# Shaping a nanobody against an archaeal DUF91 protein

A lysine on a loop marks one end of this site on an archaeal DUF91 domain-containing protein. It offers a binder a charged tip, a hydrocarbon stem and a backbone that can form hydrogen bonds.

Target sequence: MNREKELLYRFIATKRIRGKWMREVPINRLNGKDPWENCLGFRIDAVCIALDGTLWLIEVKRELTRELLGQILTDSYLVHSKHRKAVIVDEVDQQMEEIFRHFDIEVFEV

Starting nanobody: EVQLVESGGGVVQPGGSLRLSCVASRIDISGLPMAWYRQTPGNQRDWLATILGRTFTVYADSVKGRFTVSRDNAKNTVYLQMNSLRPEDTALYYCRDEDNEYWGQGTLVTVSS

Structure prediction before any mutation:
Amino acid sequence: MNREKELLYRFIATKRIRGKWMREVPINRLNGKDPWENCLGFRIDAVCIALDGTLWLIEVKRELTRELLGQILTDSYLVHSKHRKAVIVDEVDQQMEEIFRHFDIEVFEV
Amino acid sequence: EVQLVESGGGVVQPGGSLRLSCVASRIDISGLPMAWYRQTPGNQRDWLATILGRTFTVYADSVKGRFTVSRDNAKNTVYLQMNSLRPEDTALYYCRDEDNEYWGQGTLVTVSS
């Protein structure tokens, strides 16, 4: 609980992605056309609008796992707007990192 | 041919207000992420604000509290309400369709006494 919040704030402080950060964003808030769309009730750990206007979808965990991969890919599928994907972790397995990058997910170790 | 056309720019004194409009043609921008940027000579375009979905808005720190982005889907239009204008807000202002990467031609805002 507090660990993932700590990881997020440590990453924000590195200024590797500069912009406006928001936590615990309901996915349906990001989509525009269907006012009754629920997006399965899912929330994204963090969203950032970077200084260049890029929308980032971000999940935070201690380590890279299959569950984390499923979470970020599900978020990405449900968000209609063009975006980039990233995960923030404090431990990186090299083979898992290669898998995440295969799916165009940035991996940030803090 | 998709067009985004900004309007509403002009000359205003410091502390004044302006409302910019961005009207889209040949594309339905309802539900699209739409953004406002500005550019001064010799610099890159600076992101100012994005409207996501129907009403979810995000602002750069330099304009938060002074600028408000909104949309009117019936008119296929996005607005930028600019209040408490400062000389440093002088720039060419653009709207952008963030998904399809279309830009408008820009509308000039000059803030001077």

That lysine is target K82, with numbering sequential along each chain rather than by an antibody scheme. At the start, the nanobody's CDR3 loop meets target S81 and K82, while CDR2 and the framework cover a region that includes target M22, L30 and I49. All structures and outcomes here are computed, not measured, and may be mistaken. Each mutant is made from the running best and compared with it.

## CDR3 and position 53 of CDR2

What does E to Y at position 101, in the binder's CDR3, do?

Result: The mutant is a far poorer predicted binder than the starting design. E101 forms a salt bridge with target K82, and with tyrosine the nanobody has no reliable modelled placement. Losing the negative charge beside the lysine may be the cause.

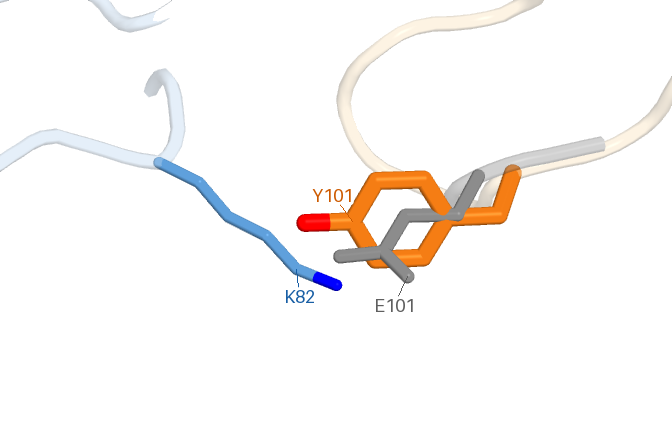
E to Y at position 101, with the old side chain in gray, the new one in orange and target K82 in blue. The close-ups each come from a single predicted structure, whose polar contacts are dashed; the text counts only contacts that most of the models share.

How does D to T at position 99, also in CDR3, fare?

Result: It ranks far worse. D99 rests against target S81 and K82 and hydrogen bonds to the K82 backbone, whereas the threonine mutant cannot be placed with confidence. The starting interface seems to lean on this aspartate.

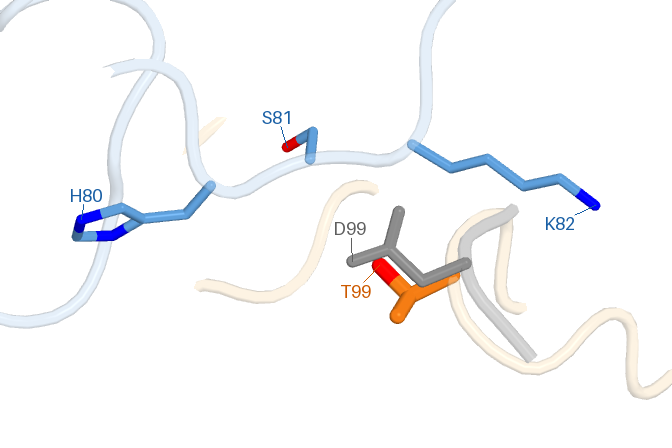
D to T at position 99, laid onto the earlier pose, with target H80, S81 and K82.

What about G to D at position 53, in the binder's CDR2?

Result: This is expected to reduce affinity greatly. The glycine only grazes the target stretch from R29 to G32, and aspartate leaves the binding geometry uncertain. There may be little room for a side chain here.

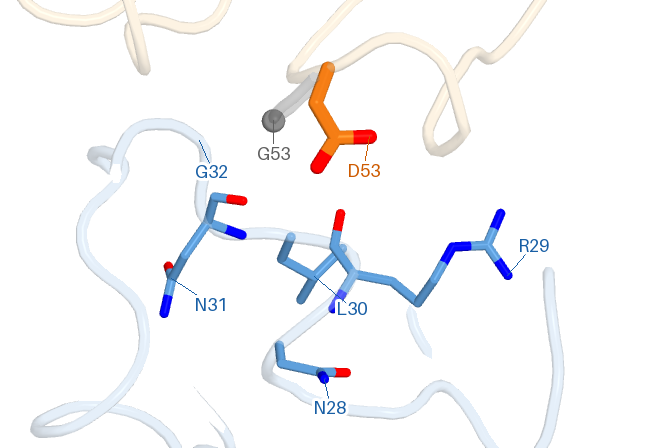
G to D at position 53, overlaid on the earlier pose beside target N28 to G32.

What follows from D to E at position 99?

Result: The substitution is computed to be strongly unfavorable. The aspartate's contacts with target S81 and K82 give way to an ill-defined complex. Glutamate keeps the charge but is one carbon longer, so charge alone is apparently not enough.

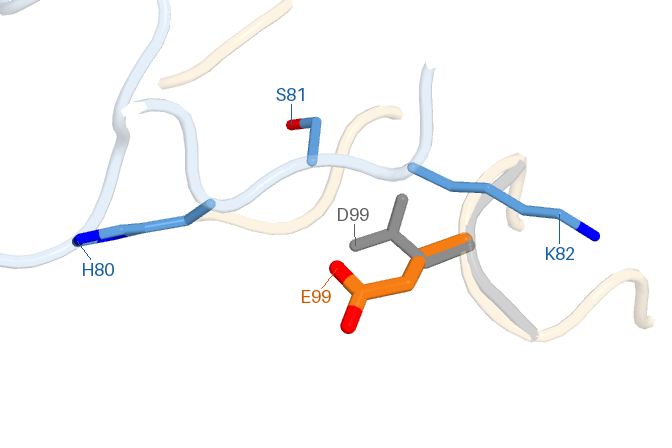
D to E at position 99, set on the earlier pose, with target H80, S81 and K82.

And the shorter acid in E to D at position 101?

Result: It ranks about the same, and the starting design stays the running best. Aspartate gives up the salt bridge to target K82 and makes no steady contact. The bridge itself thus looks dispensable, though a nearby negative charge may still help.

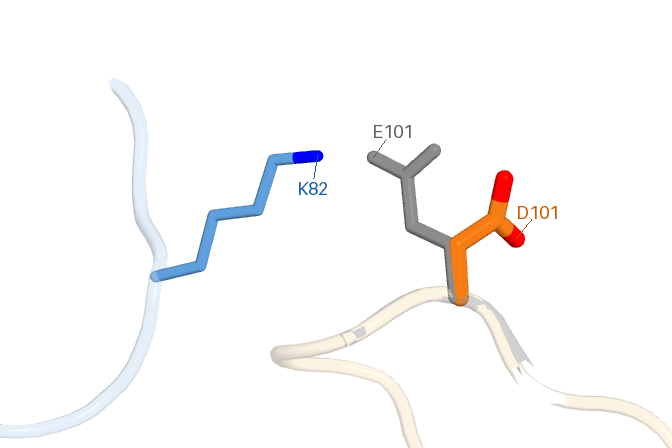
E to D at position 101, with target K82.

How does an aromatic ring do, with D to Y at position 99?

Result: Predicted binding is far poorer. Where aspartate holds the backbone of target K82, tyrosine yields no dependable arrangement. Together with threonine and glutamate, this suggests that the starting design needs the particular reach and chemistry of aspartate.

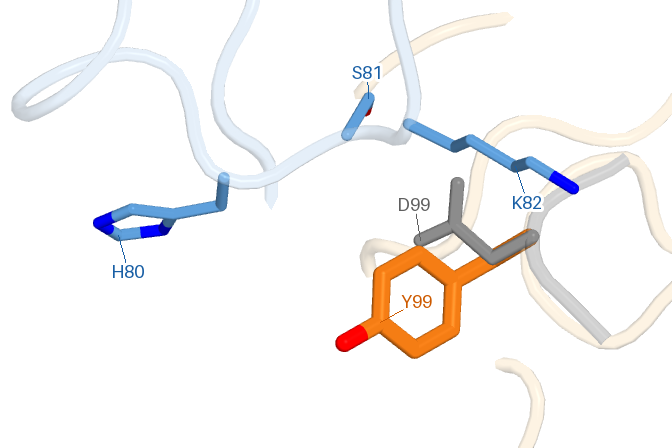
D to Y at position 99, laid onto the earlier pose near target H80, S81 and K82.

What does G to K at binder position 53 bring?

Result: The mutant ranks far worse. Glycine's light touch on target R29 to G32 is replaced by an uncertain placement. Since both charges fare badly, size or backbone flexibility is a likelier explanation than electrostatics.

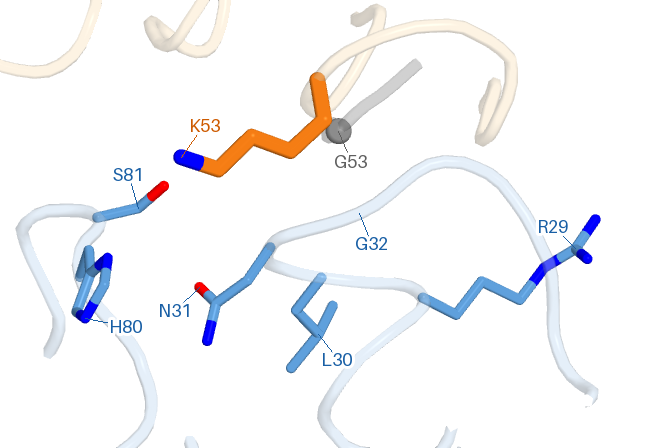
G to K at position 53, with target R29 to G32, H80 and S81.

What happens with the nonpolar G to L at position 53?

Result: A large drop in affinity is expected. Again no trustworthy complex emerges, so leucine's contacts cannot be compared with the faint ones of glycine. The position appears to want no side chain, and the starting design remains the running best.

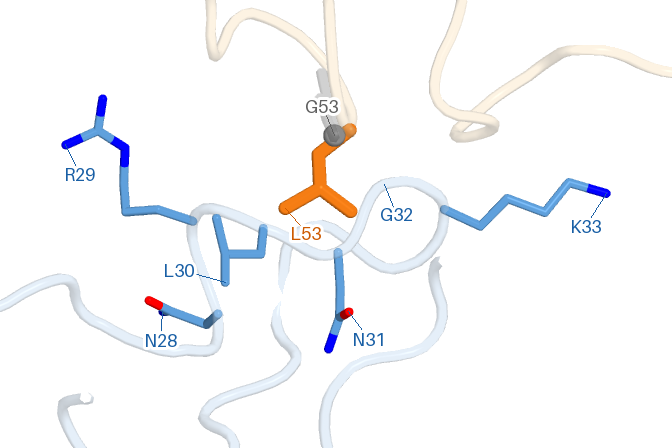
G to L at position 53, overlaid on the earlier pose beside target N28 to K33.

## Position 52 of CDR2, with positions 99 and 53

What is the effect of L to F at position 52, in the binder's CDR2?

Result: This is a far better predicted binder and becomes the running best. Leucine touches target L55, while phenylalanine lies against target R29, L30 and I49. The broad, flat ring probably covers this largely hydrophobic patch more fully.

Contacts shift elsewhere too. Binder W47 gains a backbone-to-backbone hydrogen bond with target L51, and binder D99 gains a hydrogen bond to target S81. Binder Y37 trades its bond to the backbone of target D52 for packing against target G53. Binder P33 and F56 lose touch with target S81 and M22, respectively.

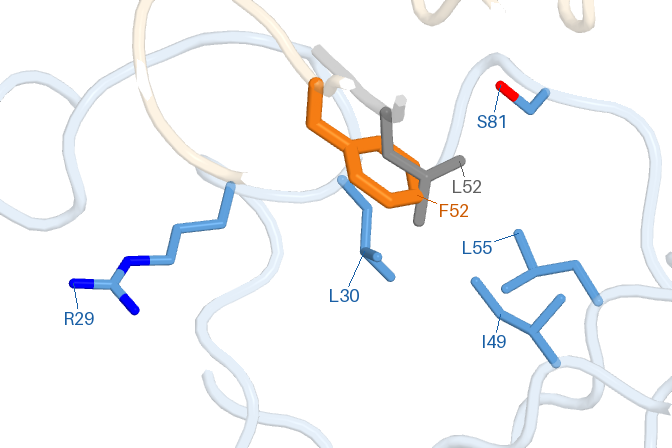
L to F at position 52, among target R29, L30, I49, L55 and S81.

How does F to I at position 52 compare?

Result: It is computed to be highly unfavorable, so F52 stays. The ring's packing against target R29, L30 and I49 gives way to a complex that cannot be modelled reliably. Like leucine, isoleucine is hydrophobic but smaller and branched, which suggests that shape matters here.

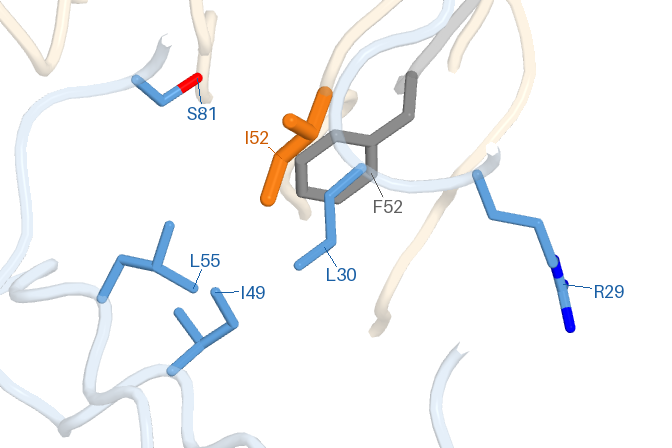
F to I at position 52, with target R29, L30, I49, L55 and S81.

With F52 in place, what does D to T at position 99 do?

Result: It is expected to enhance affinity and joins the running best. Aspartate's hydrogen bond to target S81 goes, and threonine only brushes target H80, S81 and K82. The neighboring binder residue E98, however, gains a backbone-to-backbone hydrogen bond with target K82.

The same substitution ranks far worse in the starting design. Plausibly, once F52 secures the interface, the aspartate is no longer needed and threonine lets the CDR3 backbone settle against the target.

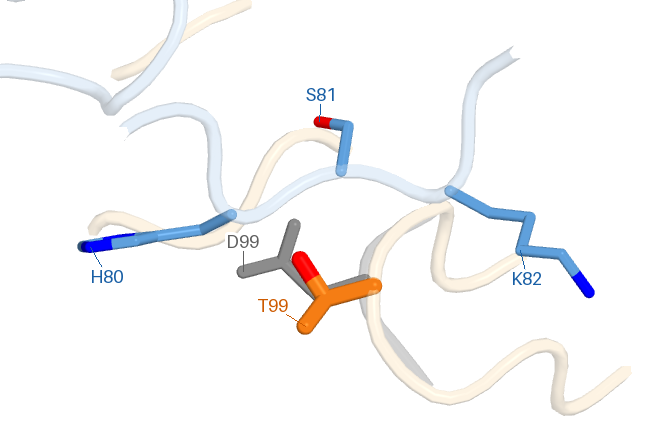
D to T at position 99, beside target H80, S81 and K82.

What comes of a larger ring, F to W at position 52?

Result: The mutant ranks worse, and phenylalanine is kept. F52 now contacts target L30 and I49. Tryptophan keeps both, adds target R29 and hydrogen bonds to the L30 backbone. These contacts do not explain the decline, though the extra bulk may fit awkwardly.

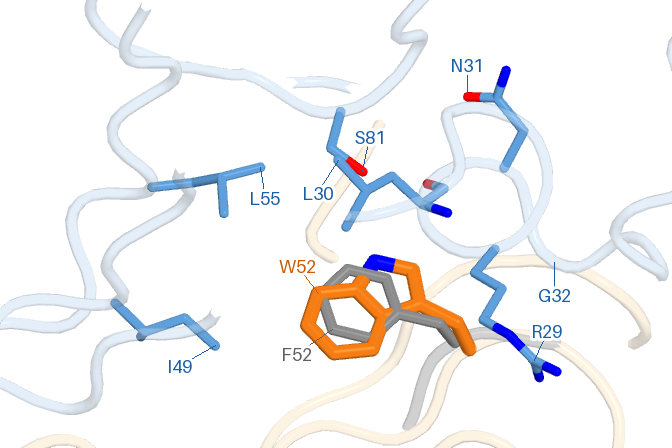
F to W at position 52, with target R29 to G32, I49, L55 and S81.

How does G to L at position 53 fare in a binder carrying F52 and T99?

Result: It is a much poorer predicted binder. Glycine scarcely meets target G32, whereas leucine presses against target R29, G32 and K33. The added contact may amount to crowding, or the loop may need a backbone shape that only glycine adopts easily.

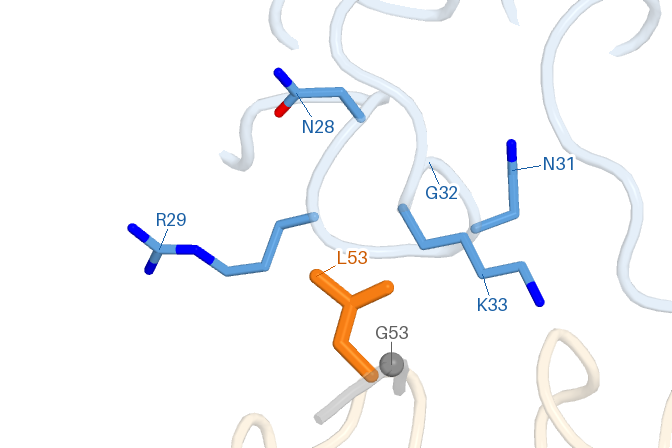
G to L at position 53, with target N28, R29, N31, G32 and K33.

## CDR1 and CDR3

What about G to D at position 31, in the binder's CDR1?

Result: Predicted affinity is essentially unchanged, and the substitution is not carried forward. Both residues merely skim target N31 and G32. This glycine seems to sit at the rim, where an added acid neither clashes nor finds a partner.

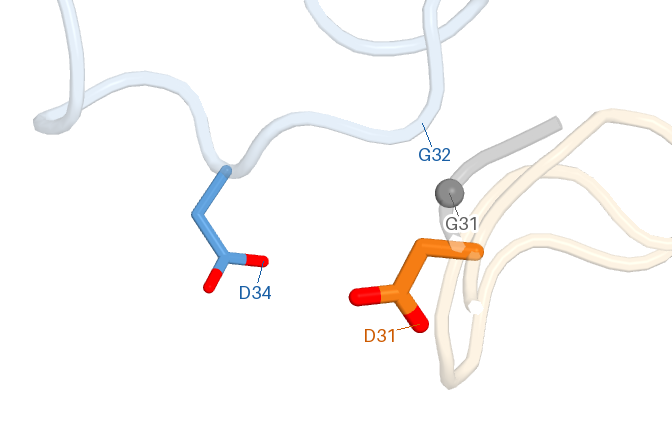
G to D at position 31, near target G32 and D34.

What does E to Y at position 101 do alongside F52 and T99?

Result: The substitution is computed to be favorable, giving a new running best. Glutamate both leans on target K82 and forms a salt bridge with it, while tyrosine keeps only the packing. Binder F52 also gains a backbone-to-backbone hydrogen bond with target G32.

An aromatic ring can lie well along a lysine's hydrocarbon stem. Given how badly tyrosine ranks in the starting design, that packing seems to pay only when the rest of the interface is secure.

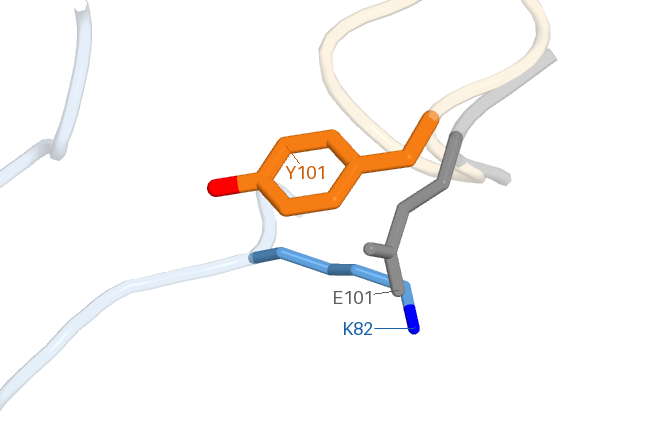
E to Y at position 101, beside target K82.

What does removing a methyl group, T to S at position 99, do?

Result: The two rank about equally, so threonine stays. Either side chain makes only glancing contact with target H80, S81 and K82. With serine, binder P33 regains its contact with target S81, while the backbone bond between binder F52 and target G32 disappears. These changes may offset each other.

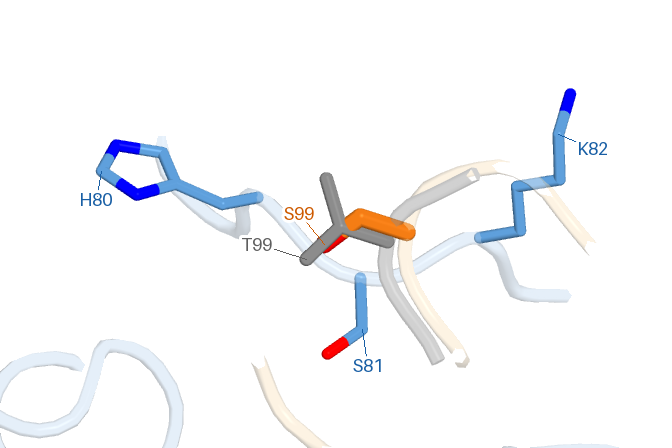
T to S at position 99, with target H80, S81 and K82.

## The whole interface

The best design overall combines L to F at position 52, D to T at position 99 and E to Y at position 101. It is a far better predicted binder than the start, and its interface is modelled with confidence.

Final nanobody: EVQLVESGGGVVQPGGSLRLSCVASRIDISGLPMAWYRQTPGNQRDWLATIFGRTFTVYADSVKGRFTVSRDNAKNTVYLQMNSLRPEDTALYYCRDETNYYWGQGTLVTVSS

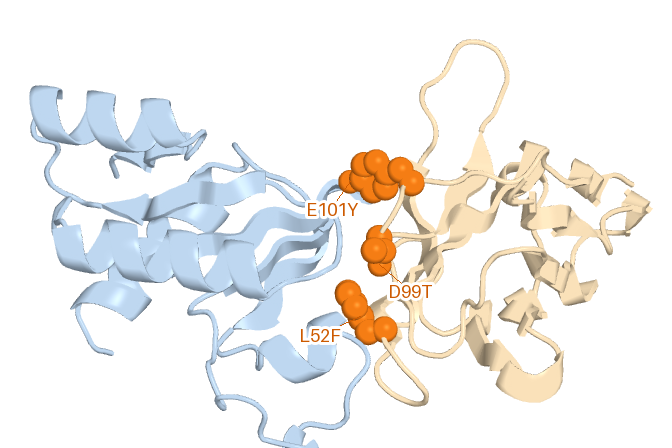
The final complex, with the target in pale blue, the binder in pale orange and the side chains that differ from the start as orange spheres.

What does this target want from a binder? Above all, the predictions favor phenylalanine at position 52, against target L30 and I49, with glycine beside it at position 53. Once that ring is present, they favor a small, uncharged hydroxyl side chain at position 99 and then tyrosine at position 101. Target K82 is then held by the binder's Y101 ring and E98 backbone.

The other contacts come from positions left unvaried, so their preferences are untested. Binder Y37, W47 and V58 together cover target K20, M22, I49 and G53, and the W47 backbone pairs with target L51. Binder F56 rests on target R29. Salt bridges join binder R54 to target D34 and binder D61 to target K20, although binder K64 puts a like charge near that same lysine.

The predictions argue against leucine, isoleucine or tryptophan at position 52, against charged or bulky side chains at position 53, and against removing the CDR3 acids at positions 99 and 101 before F52 is in place.